# Minibinder substitutions against a Vibrio NERD domain-containing protein

Target sequence: MESVLKRSNKCFSDTSDFIETHEDSKRTRVMAMDDVNNIIRQKLFNHRLAILSGFWLPLHTLSHKLETIRDTQDPNIPALIPLGLKERGHFRTCDHIVLGIIQNGHMYVLDSKLNPLHNFDYSAKIKALSTGFQDISDRTNCGRYAVNTAIQLGQALDHNPNSDLNQLVETMQRPNLMKIQREYAKYMW

Starting binder sequence: MRWYRFDVTDEERFRRIVELAVRLRERYDDDDDPKIKIYYLGGRYQLDVLVTEADAARLARLA

Predicted structure:
Amino acid sequence: MESVLKRSNKCFSDTSDFIETHEDSKRTRVMAMDDVNNIIRQKLFNHRLAILSGFWLPLHTLSHKLETIRDTQDPNIPALIPLGLKERGHFRTCDHIVLGIIQNGHMYVLDSKLNPLHNFDYSAKIKALSTGFQDISDRTNCGRYAVNTAIQLGQALDHNPNSDLNQLVETMQRPNLMKIQREYAKYMW
Amino acid sequence: MRWYRFDVTDEERFRRIVELAVRLRERYDDDDDPKIKIYYLGGRYQLDVLVTEADAARLARLA
Repeated sequence: MESVLKRSNKCFSDTSDFIETHEDSKRTRVMAMDDVNNIIRQKLFNHRLAILSGFWLPLHTLSHKLETIRDTQDPNIPALIPLGLKERGHFRTCDHIVLGIIQNGHMYVLDSKLNPLHNFDYSAKIKALSTGFQDISDRTNCGRYAVNTAIQLGQALDHNPNSDLNQLVETMQRPNLMKIQREYAKYMW
Repeated sequence: MRWYRFDVTDEERFRRIVELAVRLRERYDDDDDPKIKIYYLGGRYQLDVLVTEADAARLARLA
């Protein structure tokens, strides 16, 4: 994705000649983690949750980091945390944003694509969930889907902190992508 | 740097302390772990943030 030209995998050699206004690009460009964090904080203000700042981490450290985060949280308060996944050593650039959820002392990772991370441990430590809202060919909107699902889950968990996450994900309303692109652009820098 | 906890009961004051915490954290350029944790506890608000003692003092003035 040329929109990520400033990343370590360096697509910067591709110079674009097209003209794009800063405001128009906010709807379609890759969303920064700071934007994801900011929108979630504003939209879930005063919802009875823990909201943790999202961050980027390599896939090989994922389970250990998530266990540490889970173990430091009060199990009586559902928690939401955006997770930036970095994959290196492959033929493709794979910066991807998913949603971490902590409920009743259990850690879940919700991916908007149907292909959850293969190295997730399905034991009592981490459970993988998937909506399938994001098309496999969509390389730019993972942050928007992470925000949208955080808001939908945050609202449900505020209403009932013991809601069954599998059922919530199975019945979650698919967002209109163009609508959330327009809405979230209002909060982006 | 240490983790500091700010307990607030006024909604507008909490909005301001969170806003400052976010701006302060942007200067630290460390992204290995969550550095800001916000808890809404039914009529009271809690912010946990990893900052310097000096920045914690700035946040405390808004509490």

The site on the target, a NERD domain-containing protein from Vibrio, centres on a strand running through L49, A50, I51 and L52. The 63-residue binder lays its second strand (residues 36 to 40) alongside, joined by backbone hydrogen bonds. On one side, the binder's first helix rests against target R41 and F45. On the other, the binder loop around P34 meets target F55, K65 and I69.

All structures here are models, and their effects on binding are computed, not measured. Substitutions are in the binder, and each trial is compared with the current lead, initially the starting design.

## Trial 1: E11R+F14I+V22L+D33E

E11R+F14I+V22L+D33E is a far poorer predicted binder. In the starting design, binder E11 touches target F45, F14 grazes it, V22 lies against target R41, and D33 forms a salt bridge with target K65. The variant cannot be placed reliably, so its contacts are unknown and no single substitution can be blamed.

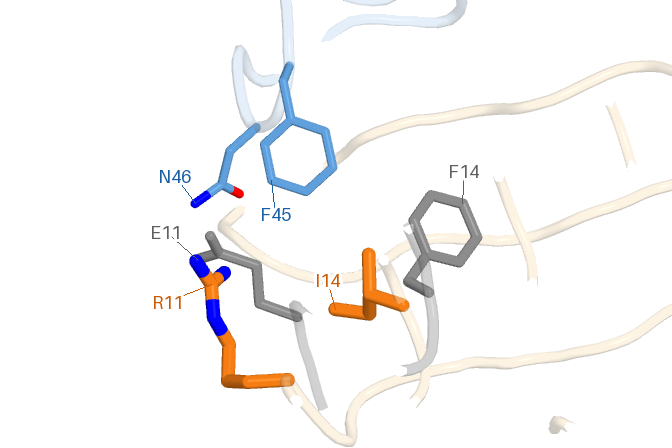
E11R and F14I laid onto the earlier pose near target F45 and N46, with old side chains gray, new ones orange and target residues blue. In every panel, a dashed line is a polar contact in that particular model; the text goes by what most predictions agree on, which may be fewer bonds.

## Trial 2: I38V+Y45T

I38V+Y45T is predicted to be strongly deleterious. Binder V38 keeps the isoleucine's contact with target R41 and its backbone pairing with I51. T45 hydrogen-bonds to target N46, which the tyrosine only leaned on, and touches F45. However, the binder shifts, separating its V22 from target R41 and its Y39 from target Q73. Those losses may outweigh the new contacts.

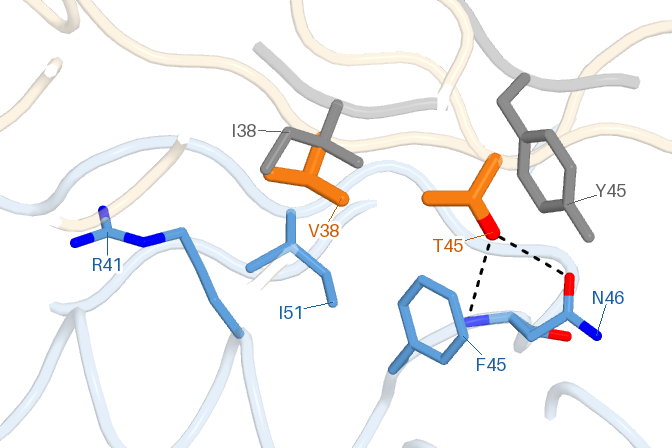
I38V and Y45T with target R41, F45, N46 and I51.

## Trial 3: I38R+Y40A

I38R+Y40A gives a much poorer predicted binder, with no dependable pose. Arginine puts a positive charge where isoleucine met target R41, itself positive. Alanine removes a ring that touched target F45, N46, H47 and I51. Either could plausibly unsettle the paired strands.

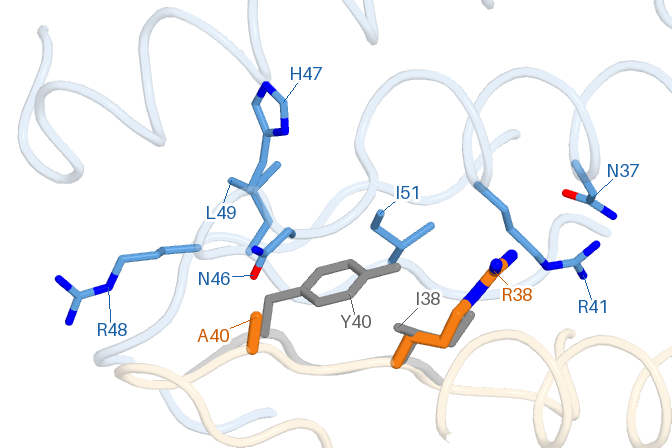
I38R and Y40A laid onto the earlier pose near target R41, N46, H47 and I51.

## Trial 4: D33M+I38T

D33M+I38T is predicted to be beneficial and becomes the current lead. Binder M33 trades the salt bridge for packing against target K65, T68 and I69, a surface that may suit a flexible, nonpolar chain. T38 leaves target R41 but stays paired with I51. As the pose shifts, binder D31 reaches target F55 and Y45 reaches target F45, while Y40 loses its backbone bond to target L49. Neither substitution is tested alone.

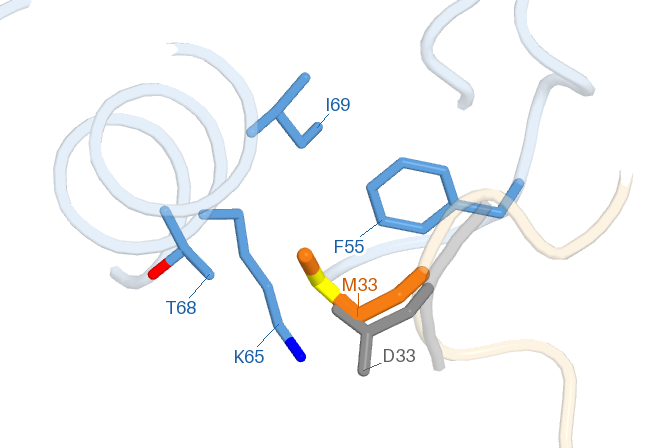
D33M with target F55, K65, T68 and I69.

## Trial 5: D31A+L41M

With D31A+L41M, predicted binding is far poorer. In the lead, binder D31 rests against target F55, and L41 only brushes target I77. The variant has no trustworthy pose, and these modest contacts do not explain so large a drop.

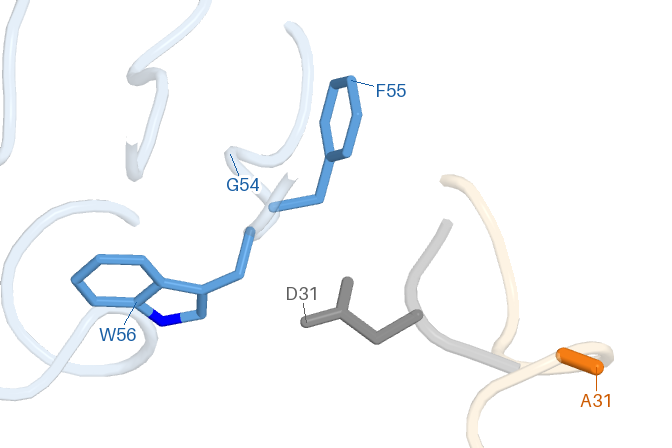
D31A laid onto the earlier pose near target G54, F55 and W56.

## Trial 6: P34K+T38Y

P34K+T38Y is predicted to be highly deleterious and leaves the binder's placement uncertain. Binder P34 nestles among target L52, F55 and I69, a hydrophobic patch that probably suits a compact, rigid ring better than a charged lysine. Tyrosine may also be too bulky where T38 pairs with target I51.

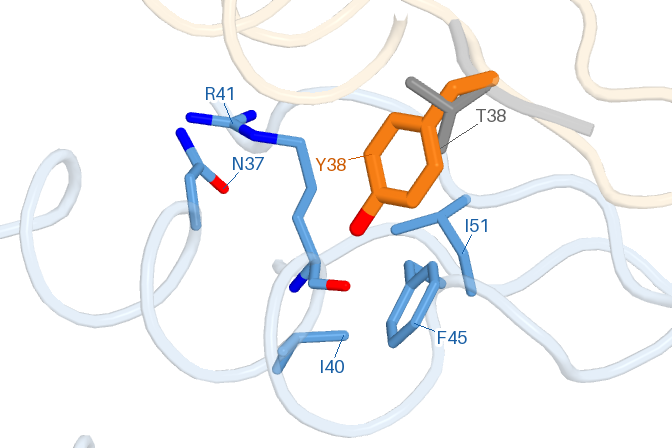
T38Y laid onto the earlier pose near target N37, R41, F45 and I51.

## Trial 7: K35E+Y39E

K35E+Y39E is a poorer predicted binder. Binder residue 35 still bonds to target S53 through its backbone. E39 touches target A50 and I77 but loses the tyrosine's hydrogen bond to Q73, which binder K37 takes up. Binder D31 also leaves target F55. A carboxylate may be a poor replacement for a ring beside these nonpolar residues.

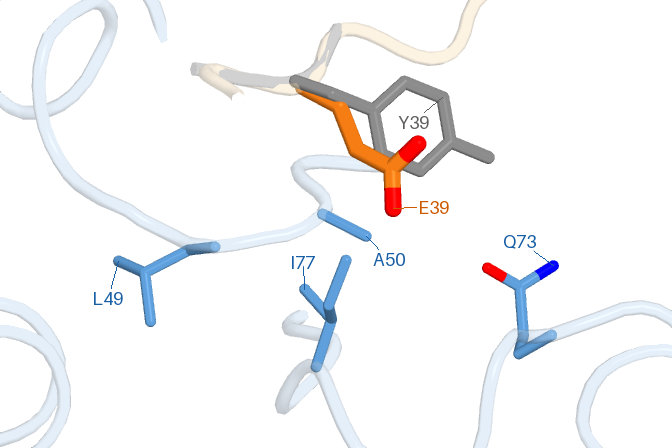
Y39E with target L49, A50, Q73 and I77.

## Trial 8: I36V+Y40F

Predicted binding is much poorer for I36V+Y40F. Binder V36 preserves the backbone bonds to target S53. F40 stays against target N46 and H47 but loses R48, and binder D32 gains a salt bridge with target K65. These small differences do not account for the size of the loss.

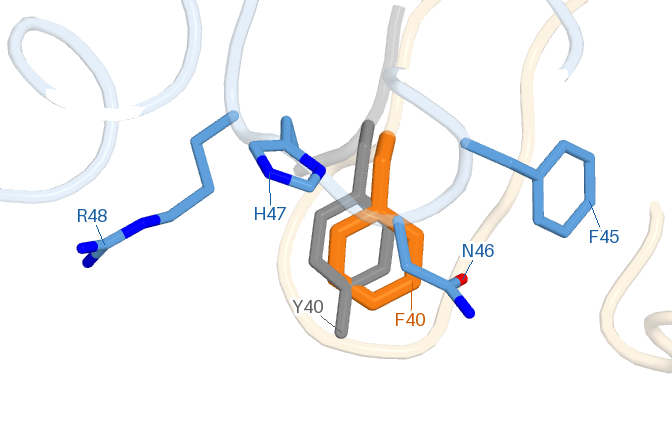
Y40F with target F45, N46, H47 and R48.

## Trial 9: E26R+Y40N

E26R+Y40N is a better predicted binder and is carried forward. Binder E26 sat close to target D34, another negative charge; arginine removes that pairing and touches target W189. N40 hydrogen-bonds to the backbone of target F45, lies against H47 and R48, and restores the backbone pairing with L49. A small amide seems well matched to this loop's exposed backbone, though charge relief may contribute too. Meanwhile, binder F14 gains contact with target F45, and M33 slips off target K65 and T68.

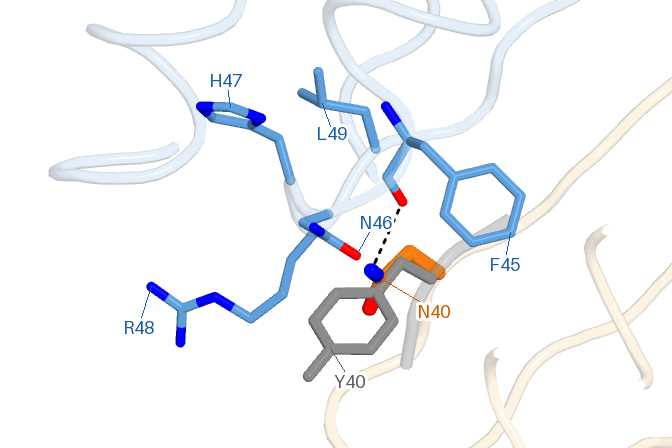
Y40N with target F45, N46, H47, R48 and L49.

## Trial 10: E11N+D31L+M33V+N40L

E11N+D31L+M33V+N40L is predicted to be strongly deleterious. Binder N11 swaps contact with target F45 for a hydrogen bond to N46, while residues 31 and 33 remain marginal near target F55. L40 loses the asparagine's hydrogen bonds and only skims target N46 through L49, and binder Y39 lets go of target Q73. The lost polar contacts are a likely cause, although the substitutions cannot be separated.

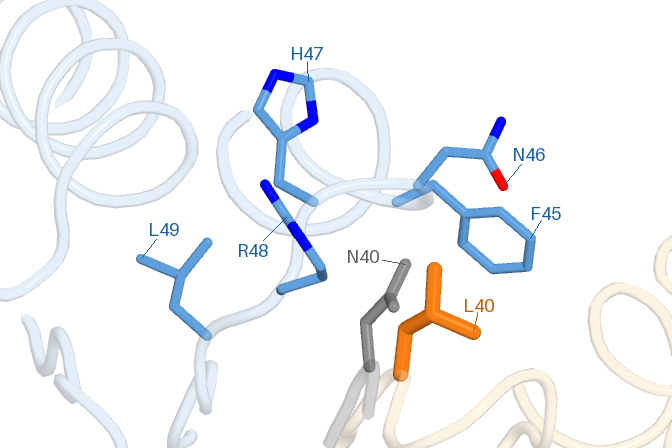
N40L with target F45, N46, H47, R48 and L49.

## Trial 11: E11P+V18R+E19D+L41Y

E11P+V18R+E19D+L41Y is predicted to be beneficial and takes over as the current lead. Binder V18 hardly reached target R41, whereas R18 lies along it and hydrogen-bonds to its backbone. Likewise, L41 only brushed target I77, whereas Y41 sits against it and hydrogen-bonds to D74. Binder P11 keeps the contact with target F45, and residue 19 has no steady partner before or after. Binder V22 returns to target R41, and N40 adds a bond to the backbone of target H47. The longer reach at 18 and 41 plausibly explains the gain.

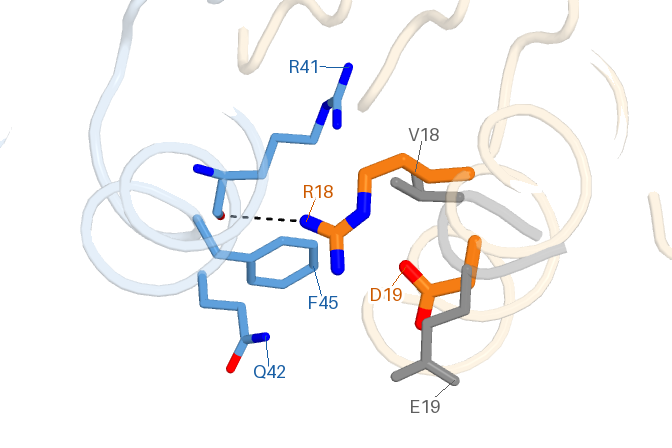
V18R and E19D with target R41, Q42 and F45.

## Trial 12: Y39Q+Y41F

Y39Q+Y41F makes a poorer predicted binder. Binder Q39 touches target A50 and I77, but the bond to Q73 again passes to binder K37. F41, lacking a hydroxyl, loses target D74 and I77 and just grazes R48. Binder R18, V22 and N40 also lose interactions, suggesting that one or both tyrosines steady the wider interface.

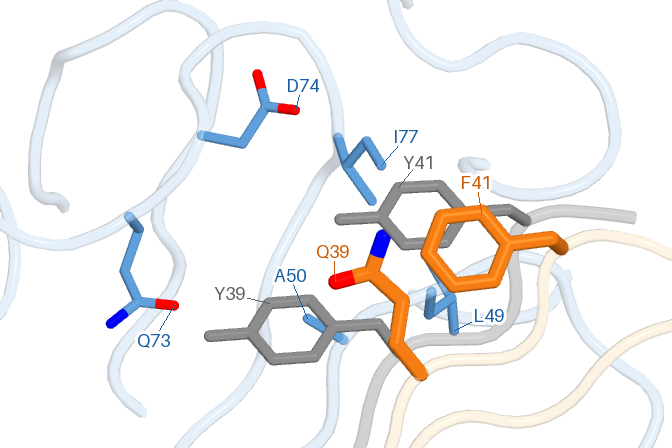
Y39Q and Y41F with target A50, Q73, D74 and I77.

## Trial 13: P11E+R18V+N40Y+Y41L

P11E+R18V+N40Y+Y41L, which restores the starting residues at these positions, is predicted to be deleterious. Binder E11 still touches target F45, but V18 falls short of target R41. Y40 leans on target N46 and H47 without the asparagine's hydrogen bonds, and L41 moves from target D74 and I77 to R48. The result supports the lead's residues as a group.

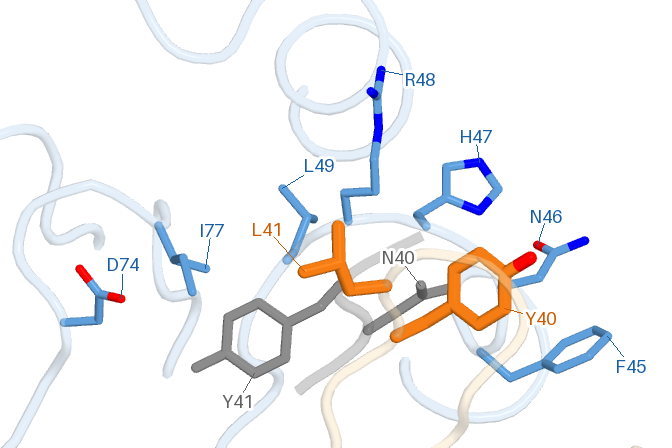
N40Y and Y41L with target N46, H47, R48, D74 and I77.

## Trial 14: K35E+N40L

K35E+N40L is a far poorer predicted binder and yields no reliable pose. Binder K35 bonds to target S53 through its backbone, as glutamate also did in trial 7. Leucine cannot reproduce N40's side-chain bonds to the backbone of target F45 and H47, making it a likely suspect, though the charge reversal may also matter.

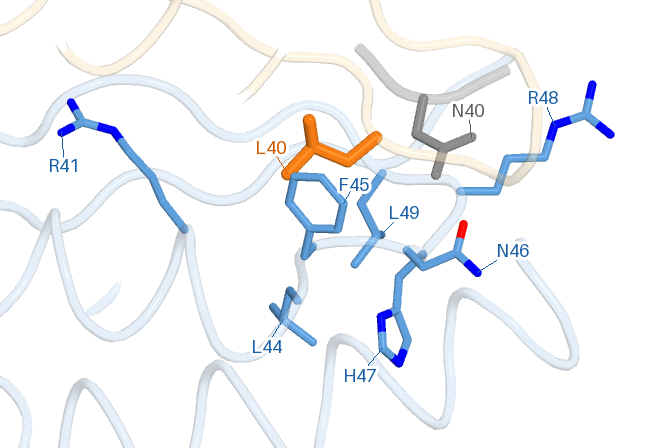
N40L with target F45, N46, H47, R48 and L49.

## Trial 15: R15Y+V22N+M33F+Y45I

R15Y+V22N+M33F+Y45I is predicted to be highly deleterious. In the lead, binder R15 and Y45 contact target F45, V22 meets R41, and M33 is back against K65, T68 and I69. Reshaping all these surfaces together may be too disruptive, but the variant's pose is too uncertain to show which change matters.

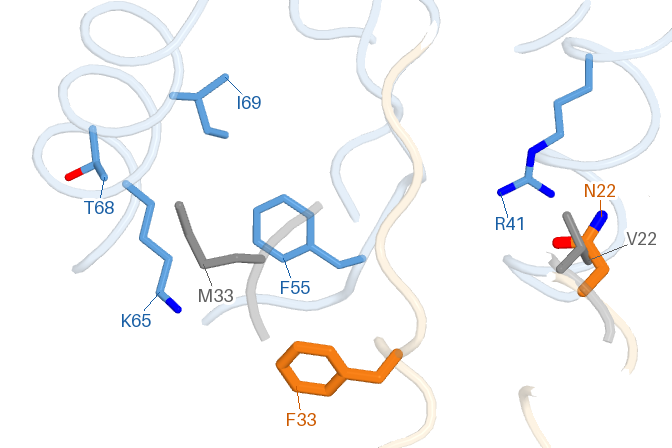
V22N and M33F laid onto the earlier pose near target R41, K65, T68 and I69.

## Trial 16: R18Y+N40G

R18Y+N40G gives a much poorer predicted binder. Binder Y18 still lies against target R41 but hydrogen-bonds to N38 instead of the R41 backbone. G40 makes backbone bonds with target N46 and H47, giving up the pairing with L49. Binder R15 and V22 lose target F45 and R41, respectively. The replacement bonds apparently do not make up for the original arrangement.

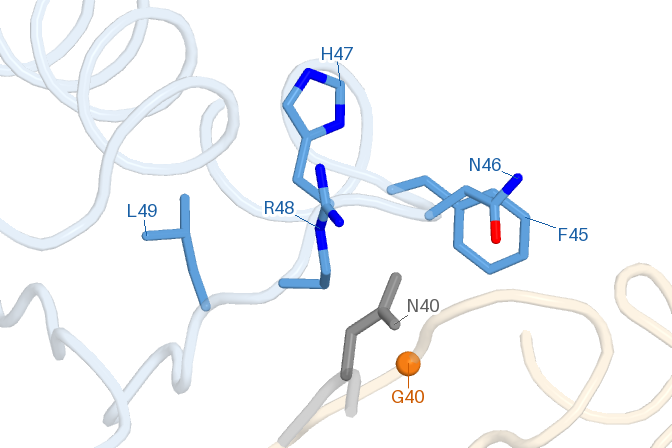
N40G with target F45, N46, H47, R48 and L49.

## Trial 17: V22D+Y45I

V22D+Y45I is predicted to be strongly deleterious, with no convincing placement. Aspartate might seem a natural partner for target R41, but binder V22 offers that residue nonpolar packing, which a short, charged side chain may not replace. Isoleucine also removes the binder ring that meets target F45.

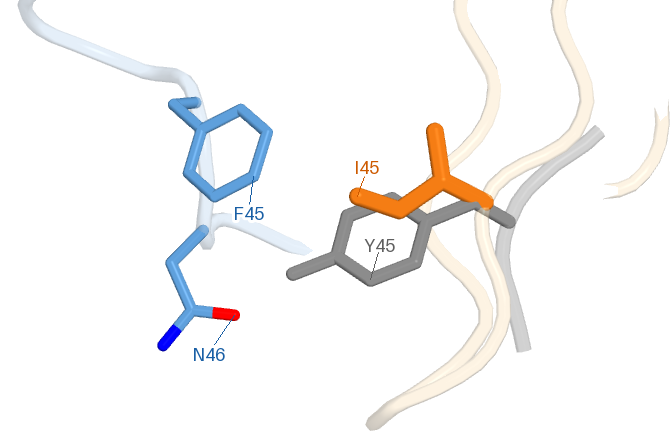
Y45I with target F45 and N46.

## Trial 18: D32E+K35S

D32E+K35S is predicted to be roughly neutral, and the current lead stands. Binder residues 32 and 35 keep their hydrogen bonds to target K65 and S53, respectively. Both use the binder's backbone, which probably explains why these side-chain changes are tolerated.

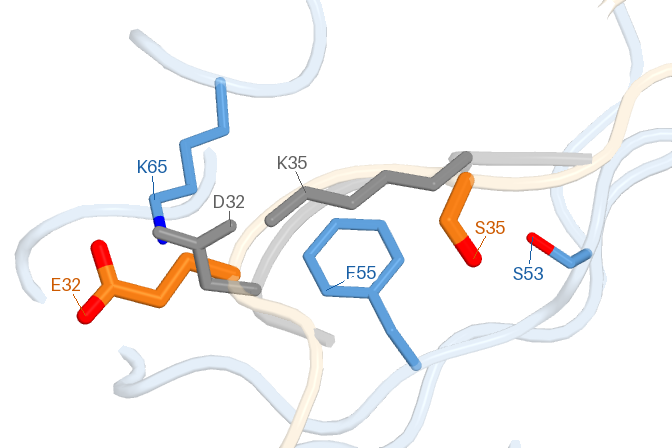
D32E and K35S with target S53, F55 and K65.

## The final design

The best design overall comes from trial 11 and carries E11P+V18R+E19D+E26R+D33M+I38T+Y40N+L41Y. It is a far better predicted binder than the start, with a confidently modelled interface in which binder R26 forms a salt bridge with target D34.

Final binder sequence: MRWYRFDVTDPERFRRIRDLAVRLRRRYDDDDMPKIKTYNYGGRYQLDVLVTEADAARLARLA

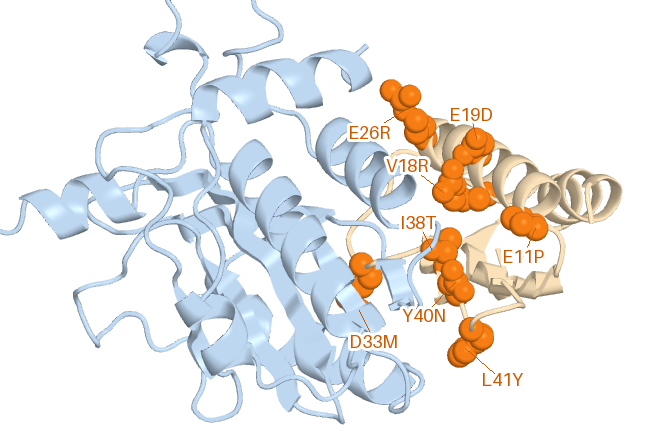
The final complex, with the target pale blue, the binder pale orange and side chains that differ from the start as orange spheres.

## What this target wants from a binder

Because every trial combines substitutions, preferences at single positions are inferences. The predictions favor a binder strand whose residues 36, 38 and 40 pair with target S53, I51 and L49. Threonine suits 38, where it also bonds to the I51 backbone, and asparagine suits 40, reaching the backbone of the target's F45–H47 loop. Tyrosines at 39 and 41 combine packing with hydrogen bonds to target Q73 and D74.

On the binder's helix, the predictions favor arginine at 18 and valine at 22 against target R41, and arginine at 26 opposite D34. Binder P11, F14, R15 and Y45 surround target F45. In the binder's loop, nonpolar M33 and P34 cover the patch around target I69, while 32 and 35 tolerate glutamate and serine.

The predictions argue against arginine or tyrosine at binder position 38, replacing N40 with leucine, glycine or a ring, and removing the tyrosines at 39, 41 or 45. Charged side chains at 22 or 34, and glutamate at 35, are also best avoided, as they appear only in poorer predicted binders.